Reading a minibinder interface on a HigA antidote protein

A phenylalanine, with its broad aromatic face, stands out among the helices and loops of this binding site. It belongs to the target, a bacterial addiction module antidote protein of the HigA family. The binder is an 81-residue helical miniprotein. Every structure and every verdict on binding here comes from computation, not experiment.

Target: MNMHNPPHPGEFIESIYMEPHGISCRTLATHLGVAASTLNRVVKGKSAVTPEMALRLSKVLGRSPESWLSMQDNYELWQAKQKINLDNVQPIDLHAA

Starting binder: MTLQTLKNLYSAVLFYEKMISGVILADERRVVEAKKRTIEAMIRRIEREGPTEASLEALDKHIVGLLIFLMHVRKAAKAAQ

Structure prediction before any mutation:
């Protein structure tokens, strides 16, 4: 089930793990072993959660790496759906013999 | 992913709900409480029957769905100011 207008993973990180607990981007980046600028781009929605970042997030914050990647995919799929026109795209008949 | 990891996530989402409670409207509150009942029923079912990959995935999606709803509520409240 795809959700309506799902957030970028960065907004999820900020809303759940940073803002409520007063955890700064610098502090979280230190735990993740990445530069603060790298994490800030993810938090601001300017960079995607990569597989490497998903592994780091899983270790530091929990949830599976697959869950982190799925959140990124859902966001991107929703964004693409708002832009794309599929009216002229047709299924292929794979049973034509 | 384990049931305990998902219970920890749910606790974090409930903390977020508490943080924004002042901007949740009455009709939105009813939706939030219904989603919470669903999640809690799923947790109880997993505790009774044991976890499966499918049941844990479904629980994760429901918990994230509640958070997304709460984030939408907060954004709508900010836009109305």
């Amino acid at each position: 089930m795809n959700m309506h207008n799902p957030p970028h993973p960065g907004e999820f990180i900020e809303s759940i793990y940073m803002e409520p607990h007063g955890i700064s981007c610098r502090t979280l980046a230190t735990h993740l072993g990445v530069a603060a600028s790298t994490l800030n781009r993810v938090v601001k929605g300017k960079s995607a959660v990569t597989p490497e970042m998903a592994l780091r997030l899983s270790k530091v914050l929990g949830r599976s790496p697959e869950s982190w990647l799925s959140m990124q995919d859902n966001y991107e799929l929703w964004q693409a759906k708002q832009k794309i026109n599929l009216d002229n795209v047709q299924p292929i008949d794979l049973h034509a013999a | 992913m384990t049931l305990q990891t998902l219970k920890n996530l749910y606790s974090a989402v409930l903390f977020y709900e508490k943080m924004i409670s002042g901007v949740i409207l009455a009709d939105e509150r009813r939706v939030v409480e219904a989603k919470k009942r669903t999640i809690e029923a799923m947790i109880r079912r997993i505790e009774r029957e044991g976890p499966t990959e499918a049941s844990l995935e479904a629980l994760d999606k429901h918990i994230v769905g509640l958070l997304i709803f709460l984030m939408h509520v907060r954004k709508a409240a900010k836009a109305a100011q």

The binder meets the target through helices 1 and 3. Each step changes the parent, the best design so far, and is compared with it.

1. Q: What does M1F+F15M+D60N do? Binder Met1 has no lasting contact, Phe15 rests on target Pro20, and Asp60 forms a salt bridge with target Arg63. A: The variant is predicted to bind far worse, with no reliable placement on the target. Losing the charge pair may matter, but the changes cannot be separated. The parent stays.

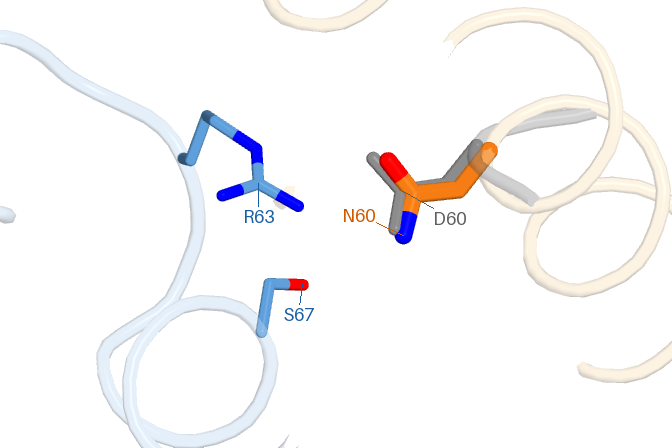
D60N laid onto the parent's pose near target Arg63 and Ser67, with the old side chain gray, the new one orange and target residues blue. In every panel, a dashed line is a polar contact in that particular model; the text goes by what most predictions agree on, which may be fewer bonds.

2. Q: Binder Leu67 lies against target Phe12 and Ile16, so what follows from L67W? A: The modelled interaction gets stronger, and this becomes the parent. Tryptophan keeps those contacts, reaches target Pro7 and Glu11, and hydrogen-bonds to target Ser15. Its broad ring and polar NH probably suit this partly hydrophobic patch.

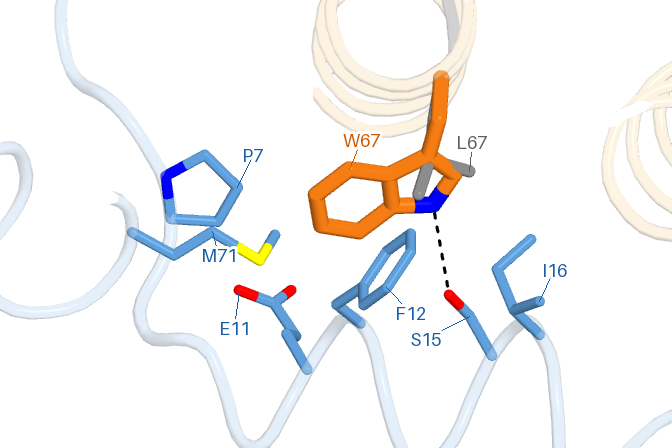
L67W with target Pro7, Glu11, Phe12, Ser15, Ile16 and Met71.

3. Q: How does L9I+A12G+Y16D fare? Binder Leu9 touches target Phe12, Ala12 grazes target Ile16, and Tyr16 covers target Ser15 and Ile16. A: It is expected to hurt and is dropped. Ile9 meets target Arg63 instead, Gly12 still only grazes, and binder Met71 loses target Glu11. Asp16 hydrogen-bonds to target Ser15 but sits near target Glu19, so repulsion and lost aromatic packing are plausible costs.

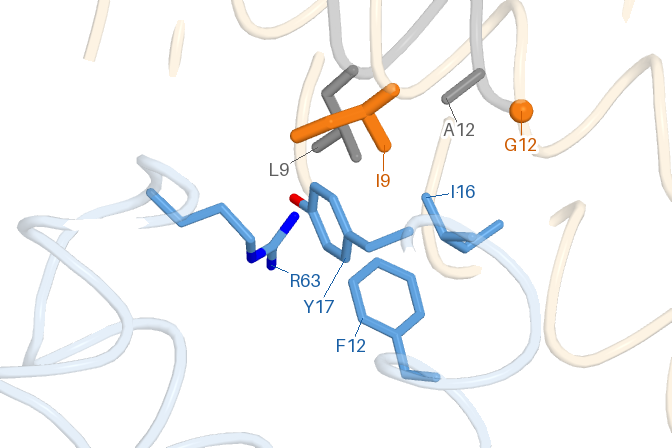
L9I and A12G with target Phe12, Ile16, Tyr17 and Arg63.

4. Q: What about L9R+M19E+V64K? Binder Leu9 and Val64 touch target Phe12, Val64 also meets target Met71, and Met19 brushes target Glu19. A: Predicted binding is far worse, and no trustworthy complex emerges. Charges on hydrophobic contacts, or an acid facing an acid, could be responsible. The parent stays.

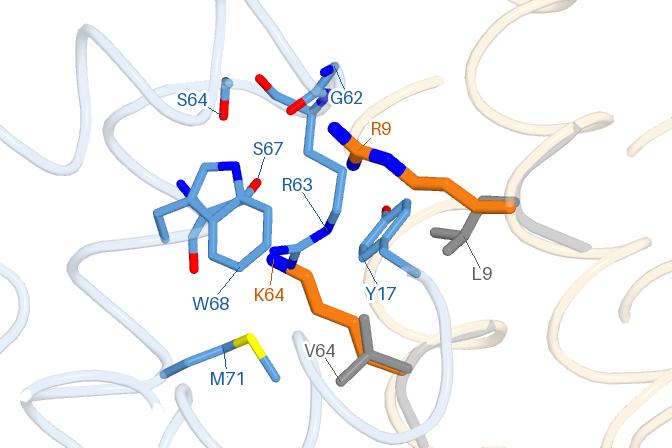
L9R and V64K laid onto the parent's pose near target Tyr17, Arg63, Ser67, Trp68 and Met71.

5. Q: Where does A26P+V64A+W67L lead? Binder Ala26 makes no regular contact, Val64 meets target Phe12 and Met71, and Trp67 spans the patch from step 2. A: The modelled interaction gets much weaker, so the parent remains. Ala64 only skims target Phe12 and Arg63, while Leu67 keeps just target Phe12 and Ile16. Thinner packing may contribute, and proline could disturb helix 2.

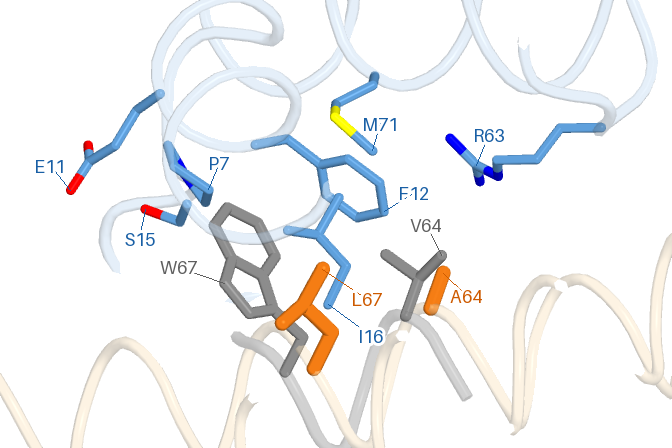
W67L and V64A with target Pro7, Glu11, Phe12, Ser15, Ile16, Arg63 and Met71.

6. Q: With binder Ala12 grazing target Ile16 and Trp67 on its patch, what does A12V+W67F bring? A: The pair is predicted to bind worse and is discarded. Val12 reaches target Ile16, Pro20 and His21. Phe67 touches target Phe12, Ser15 and Ile16 but lacks the hydrogen bond, and binder Leu9 loses target Phe12. These losses may outweigh the gains here.

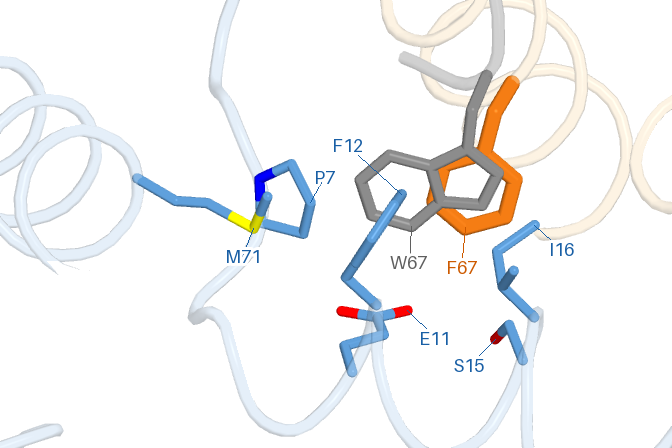
W67F with target Pro7, Glu11, Phe12, Ser15, Ile16 and Met71.

7. Q: What happens with Y16W+M19A+D60G? Binder Tyr16 covers target Ser15 and Ile16, Met19 brushes target Glu19, and Asp60 pairs with target Arg63 while hydrogen-bonding to target Ser67. A: This is expected to hurt badly, and the binder finds no dependable position. Glycine can make neither side-chain bond and favors helices poorly, though the other changes may share the blame. The parent stays.

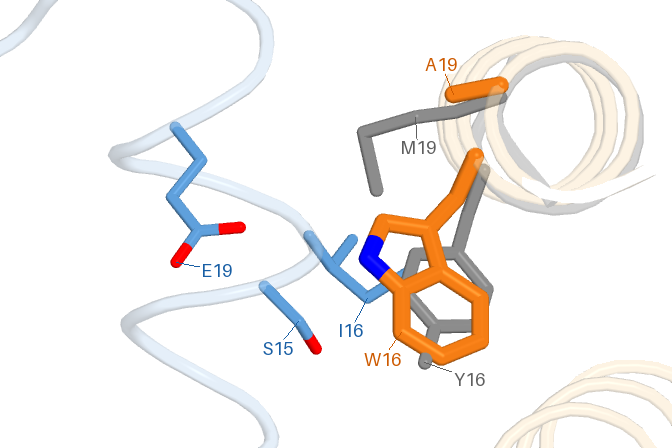
Y16W and M19A with target Ser15, Ile16 and Glu19.

8. Q: Binder Ala12 and Met19 only skim target Ile16 and Glu19, respectively, so how does A12N+M19F do? A: It is predicted to bind better and becomes the parent. Asn12 settles against target Ile16, and Phe19 against target Glu19 and Pro20. Binder Phe15 gains target His21, although binder His72 loses a hydrogen bond to the backbone of target Asn5. Fuller packing along helix 1 is the likely benefit.

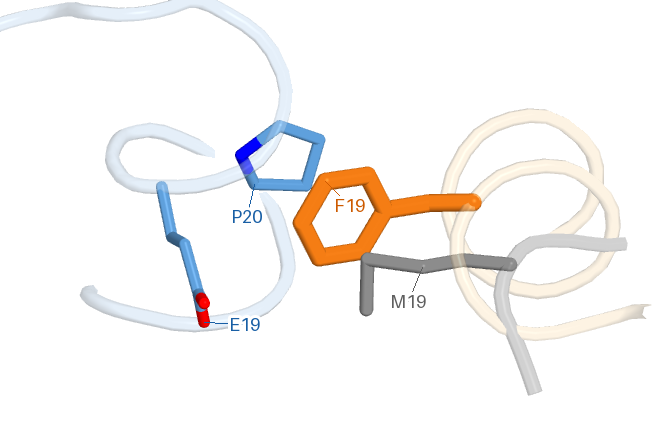
M19F with target Glu19 and Pro20.

9. Q: What comes of D60Y+K75Q? Binder Asp60 bonds to target Arg63 and Ser67, and Lys75 pairs with target Glu11. A: The modelled interaction gets far weaker, without a credible arrangement of the chains. Both changes remove a complementary charge, which may explain it. Neither is kept.

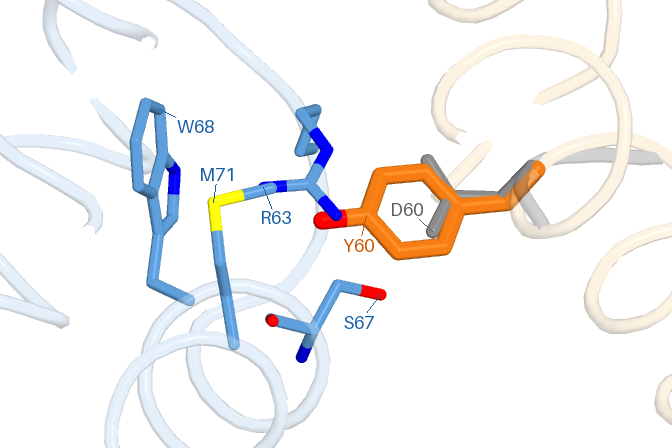
D60Y laid onto the parent's pose near target Arg63, Ser67, Trp68 and Met71.

10. Q: What does Q4E do, where binder Gln4 has no lasting target contact? A: Predicted binding is about the same, and the parent stays. Glu4 also remains clear of the target, so its charge probably goes unfelt.

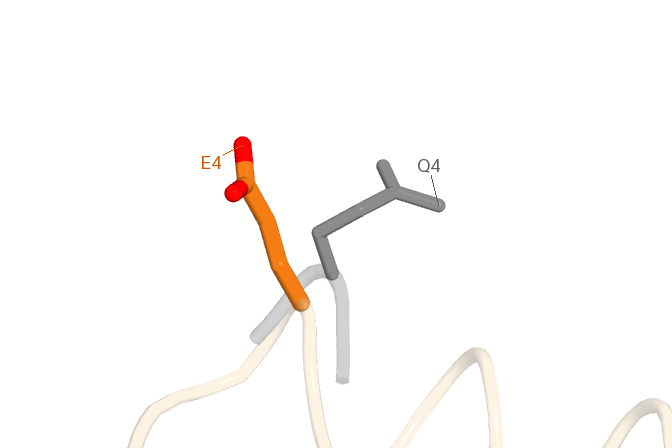
Q4E, with no target residue close enough to draw.

11. Q: How does V13Y+R74N fare? Binder Val13 touches target Ile16, and Arg74 forms a salt bridge with target Glu19. A: It is predicted to bind far worse, with no reliable placement, and is dropped. Tyrosine may crowd valine's space, while asparagine is short and uncharged.

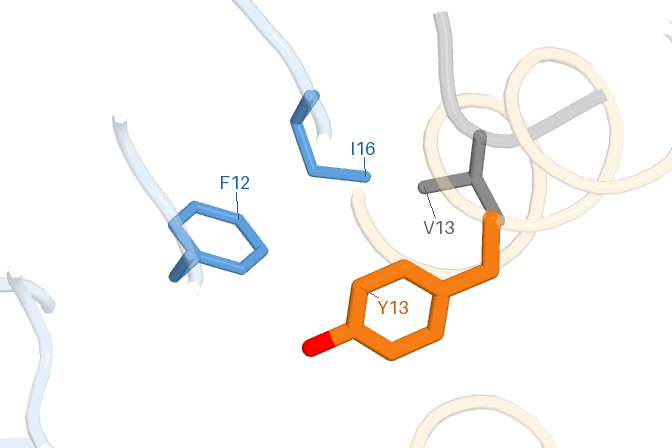
V13Y with target Phe12 and Ile16.

12. Q: And V13I+D60G+R74Q, at the same contacts plus binder Asp60's bonds to target Arg63 and Ser67? A: Again the modelled interaction gets much weaker and the binding position is uncertain. Isoleucine is a modest change, so the lost salt bridges are the likelier cause. The parent stays.

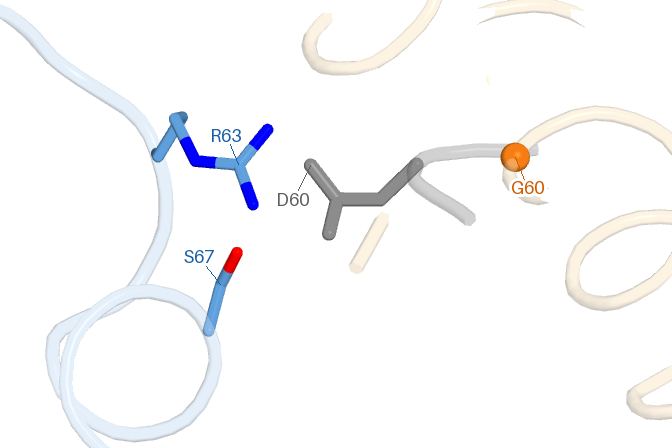
D60G with target Arg63 and Ser67.

13. Q: What does L9F+F15K+H72R bring? Binder Leu9 touches target Phe12 and Arg63, Phe15 lies on target Pro20 and His21, and His72 grazes target Asn5. A: Together they are expected to help, giving a new parent. Phe9 retains target Phe12, Lys15 retains target His21, and Arg72 hydrogen-bonds to the backbone of target His4 and Asn5. Binder Asn12 now hydrogen-bonds to target His21, Tyr16 trades target Ile16 for Pro20, and Val64 loses target Met71. The new hydrogen bonds may drive the gain, but no change is isolated.

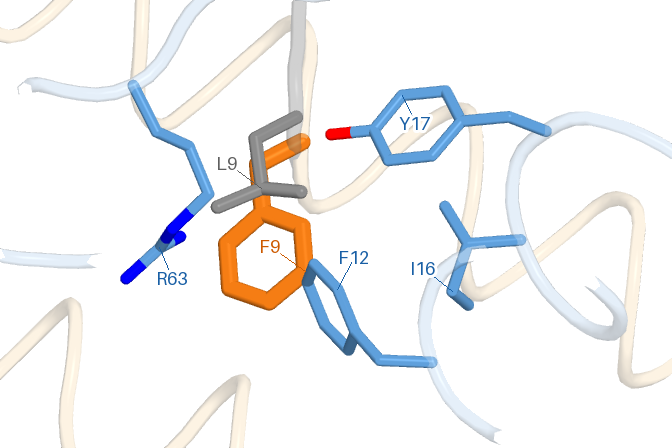
L9F with target Phe12, Ile16, Tyr17 and Arg63.

14. Q: Binder Glu57 makes no regular target contact, so what follows from E57Q? A: The modelled interaction hardly moves, and the parent remains. Gln57 finds no partner either, suggesting that this charge matters little.

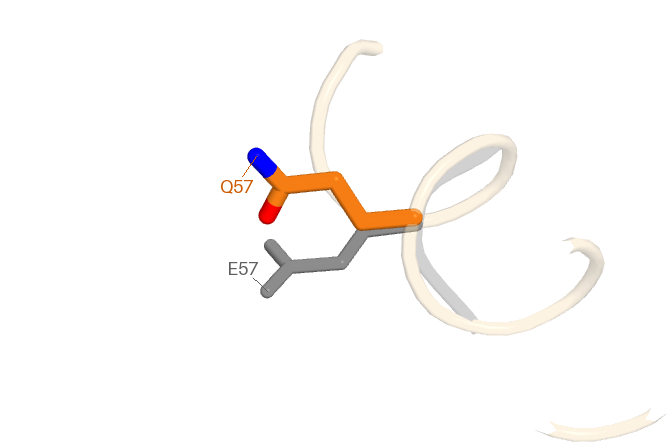
E57Q, with no target residue close enough to draw.

15. Q: What happens with R48E+W67G+V73A? Binder Arg48 and Val73 lack lasting target contacts, while Trp67 covers target Pro7, Glu11, Phe12 and Ile16 and hydrogen-bonds to target Ser15. A: The variant is predicted to bind better and becomes the parent. Gly67 only skims target Phe12 and Ile16, and Glu48 and Ala73 stay clear. However, binder Phe9 gains target Tyr17 and Arg63, and Asn12 gains target Tyr17. With helix 1 altered since step 6, removing bulk may let it settle differently, though the contacts do not fully explain the result.

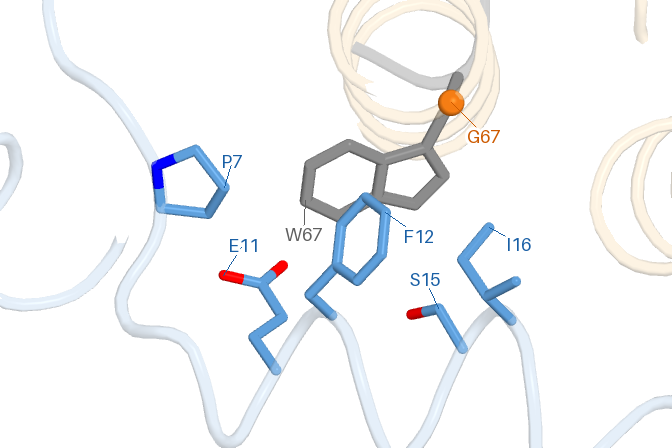
W67G with target Pro7, Glu11, Phe12, Ser15 and Ile16.

16. Q: What does N12E+K15L+F19Y do? Binder Asn12 touches target Tyr17 and hydrogen-bonds to target His21, Lys15 lies on target Pro20 and His21, and Phe19 on target Glu19 and Pro20. A: Predicted binding is essentially unchanged, so the parent stays. Glu12 and Tyr19 reproduce the old contacts, and Leu15 keeps target His21, which probably explains the tie.

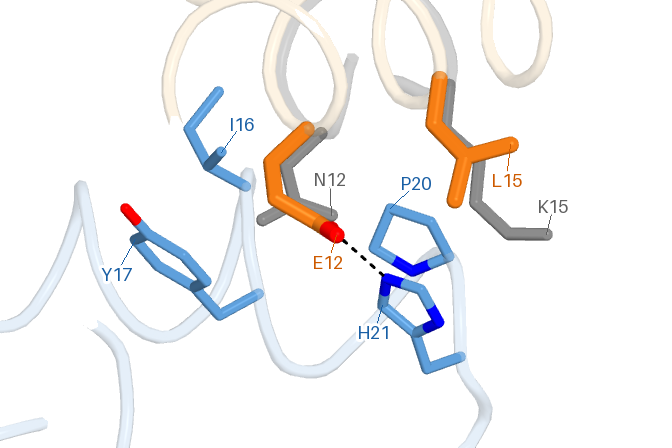
N12E and K15L with target Ile16, Tyr17, Pro20 and His21.

The best design comes from step 15 and carries L9F+A12N+F15K+M19F+R48E+L67G+H72R+V73A. It is predicted to bind far better than the start, with a confidently modelled interface.

Final binder: MTLQTLKNFYSNVLKYEKFISGVILADERRVVEAKKRTIEAMIRRIEEEGPTEASLEALDKHIVGLGIFLMRARKAAKAAQ

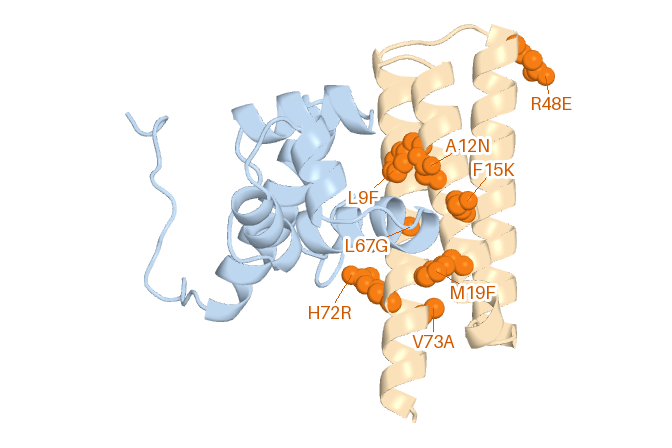
The final complex, with the target pale blue, the binder pale orange and side chains that differ from the start as orange spheres.

What does this target want? On binder helix 1, the predictions favor aromatic side chains at 9, against target Phe12 and Tyr17, and at 16 and 19, around target Pro20. Position 12 suits a hydrogen-bonding partner for target His21, while 15 appears to accept lysine or leucine.

On binder helix 3, they favor hydrophobic Val64 against target Met71, and Ile68 and Met71 over target Pro7 and Phe12, with Arg72 reaching the target's backbone. Position 67 depends on context: tryptophan is expected to help early, yet the best design has glycine. Binder Asp60, Arg74 and Lys75 complement target Arg63, Glu19 and Glu11, respectively. Every variant losing any of these charges is predicted to bind far worse, though each carries other changes too.

With the same caveat, the predictions argue against acids near target Glu19, charges at binder positions 9 and 64, and shrinking Val64. Above all, they favor keeping the salt bridges around a well-packed hydrophobic center.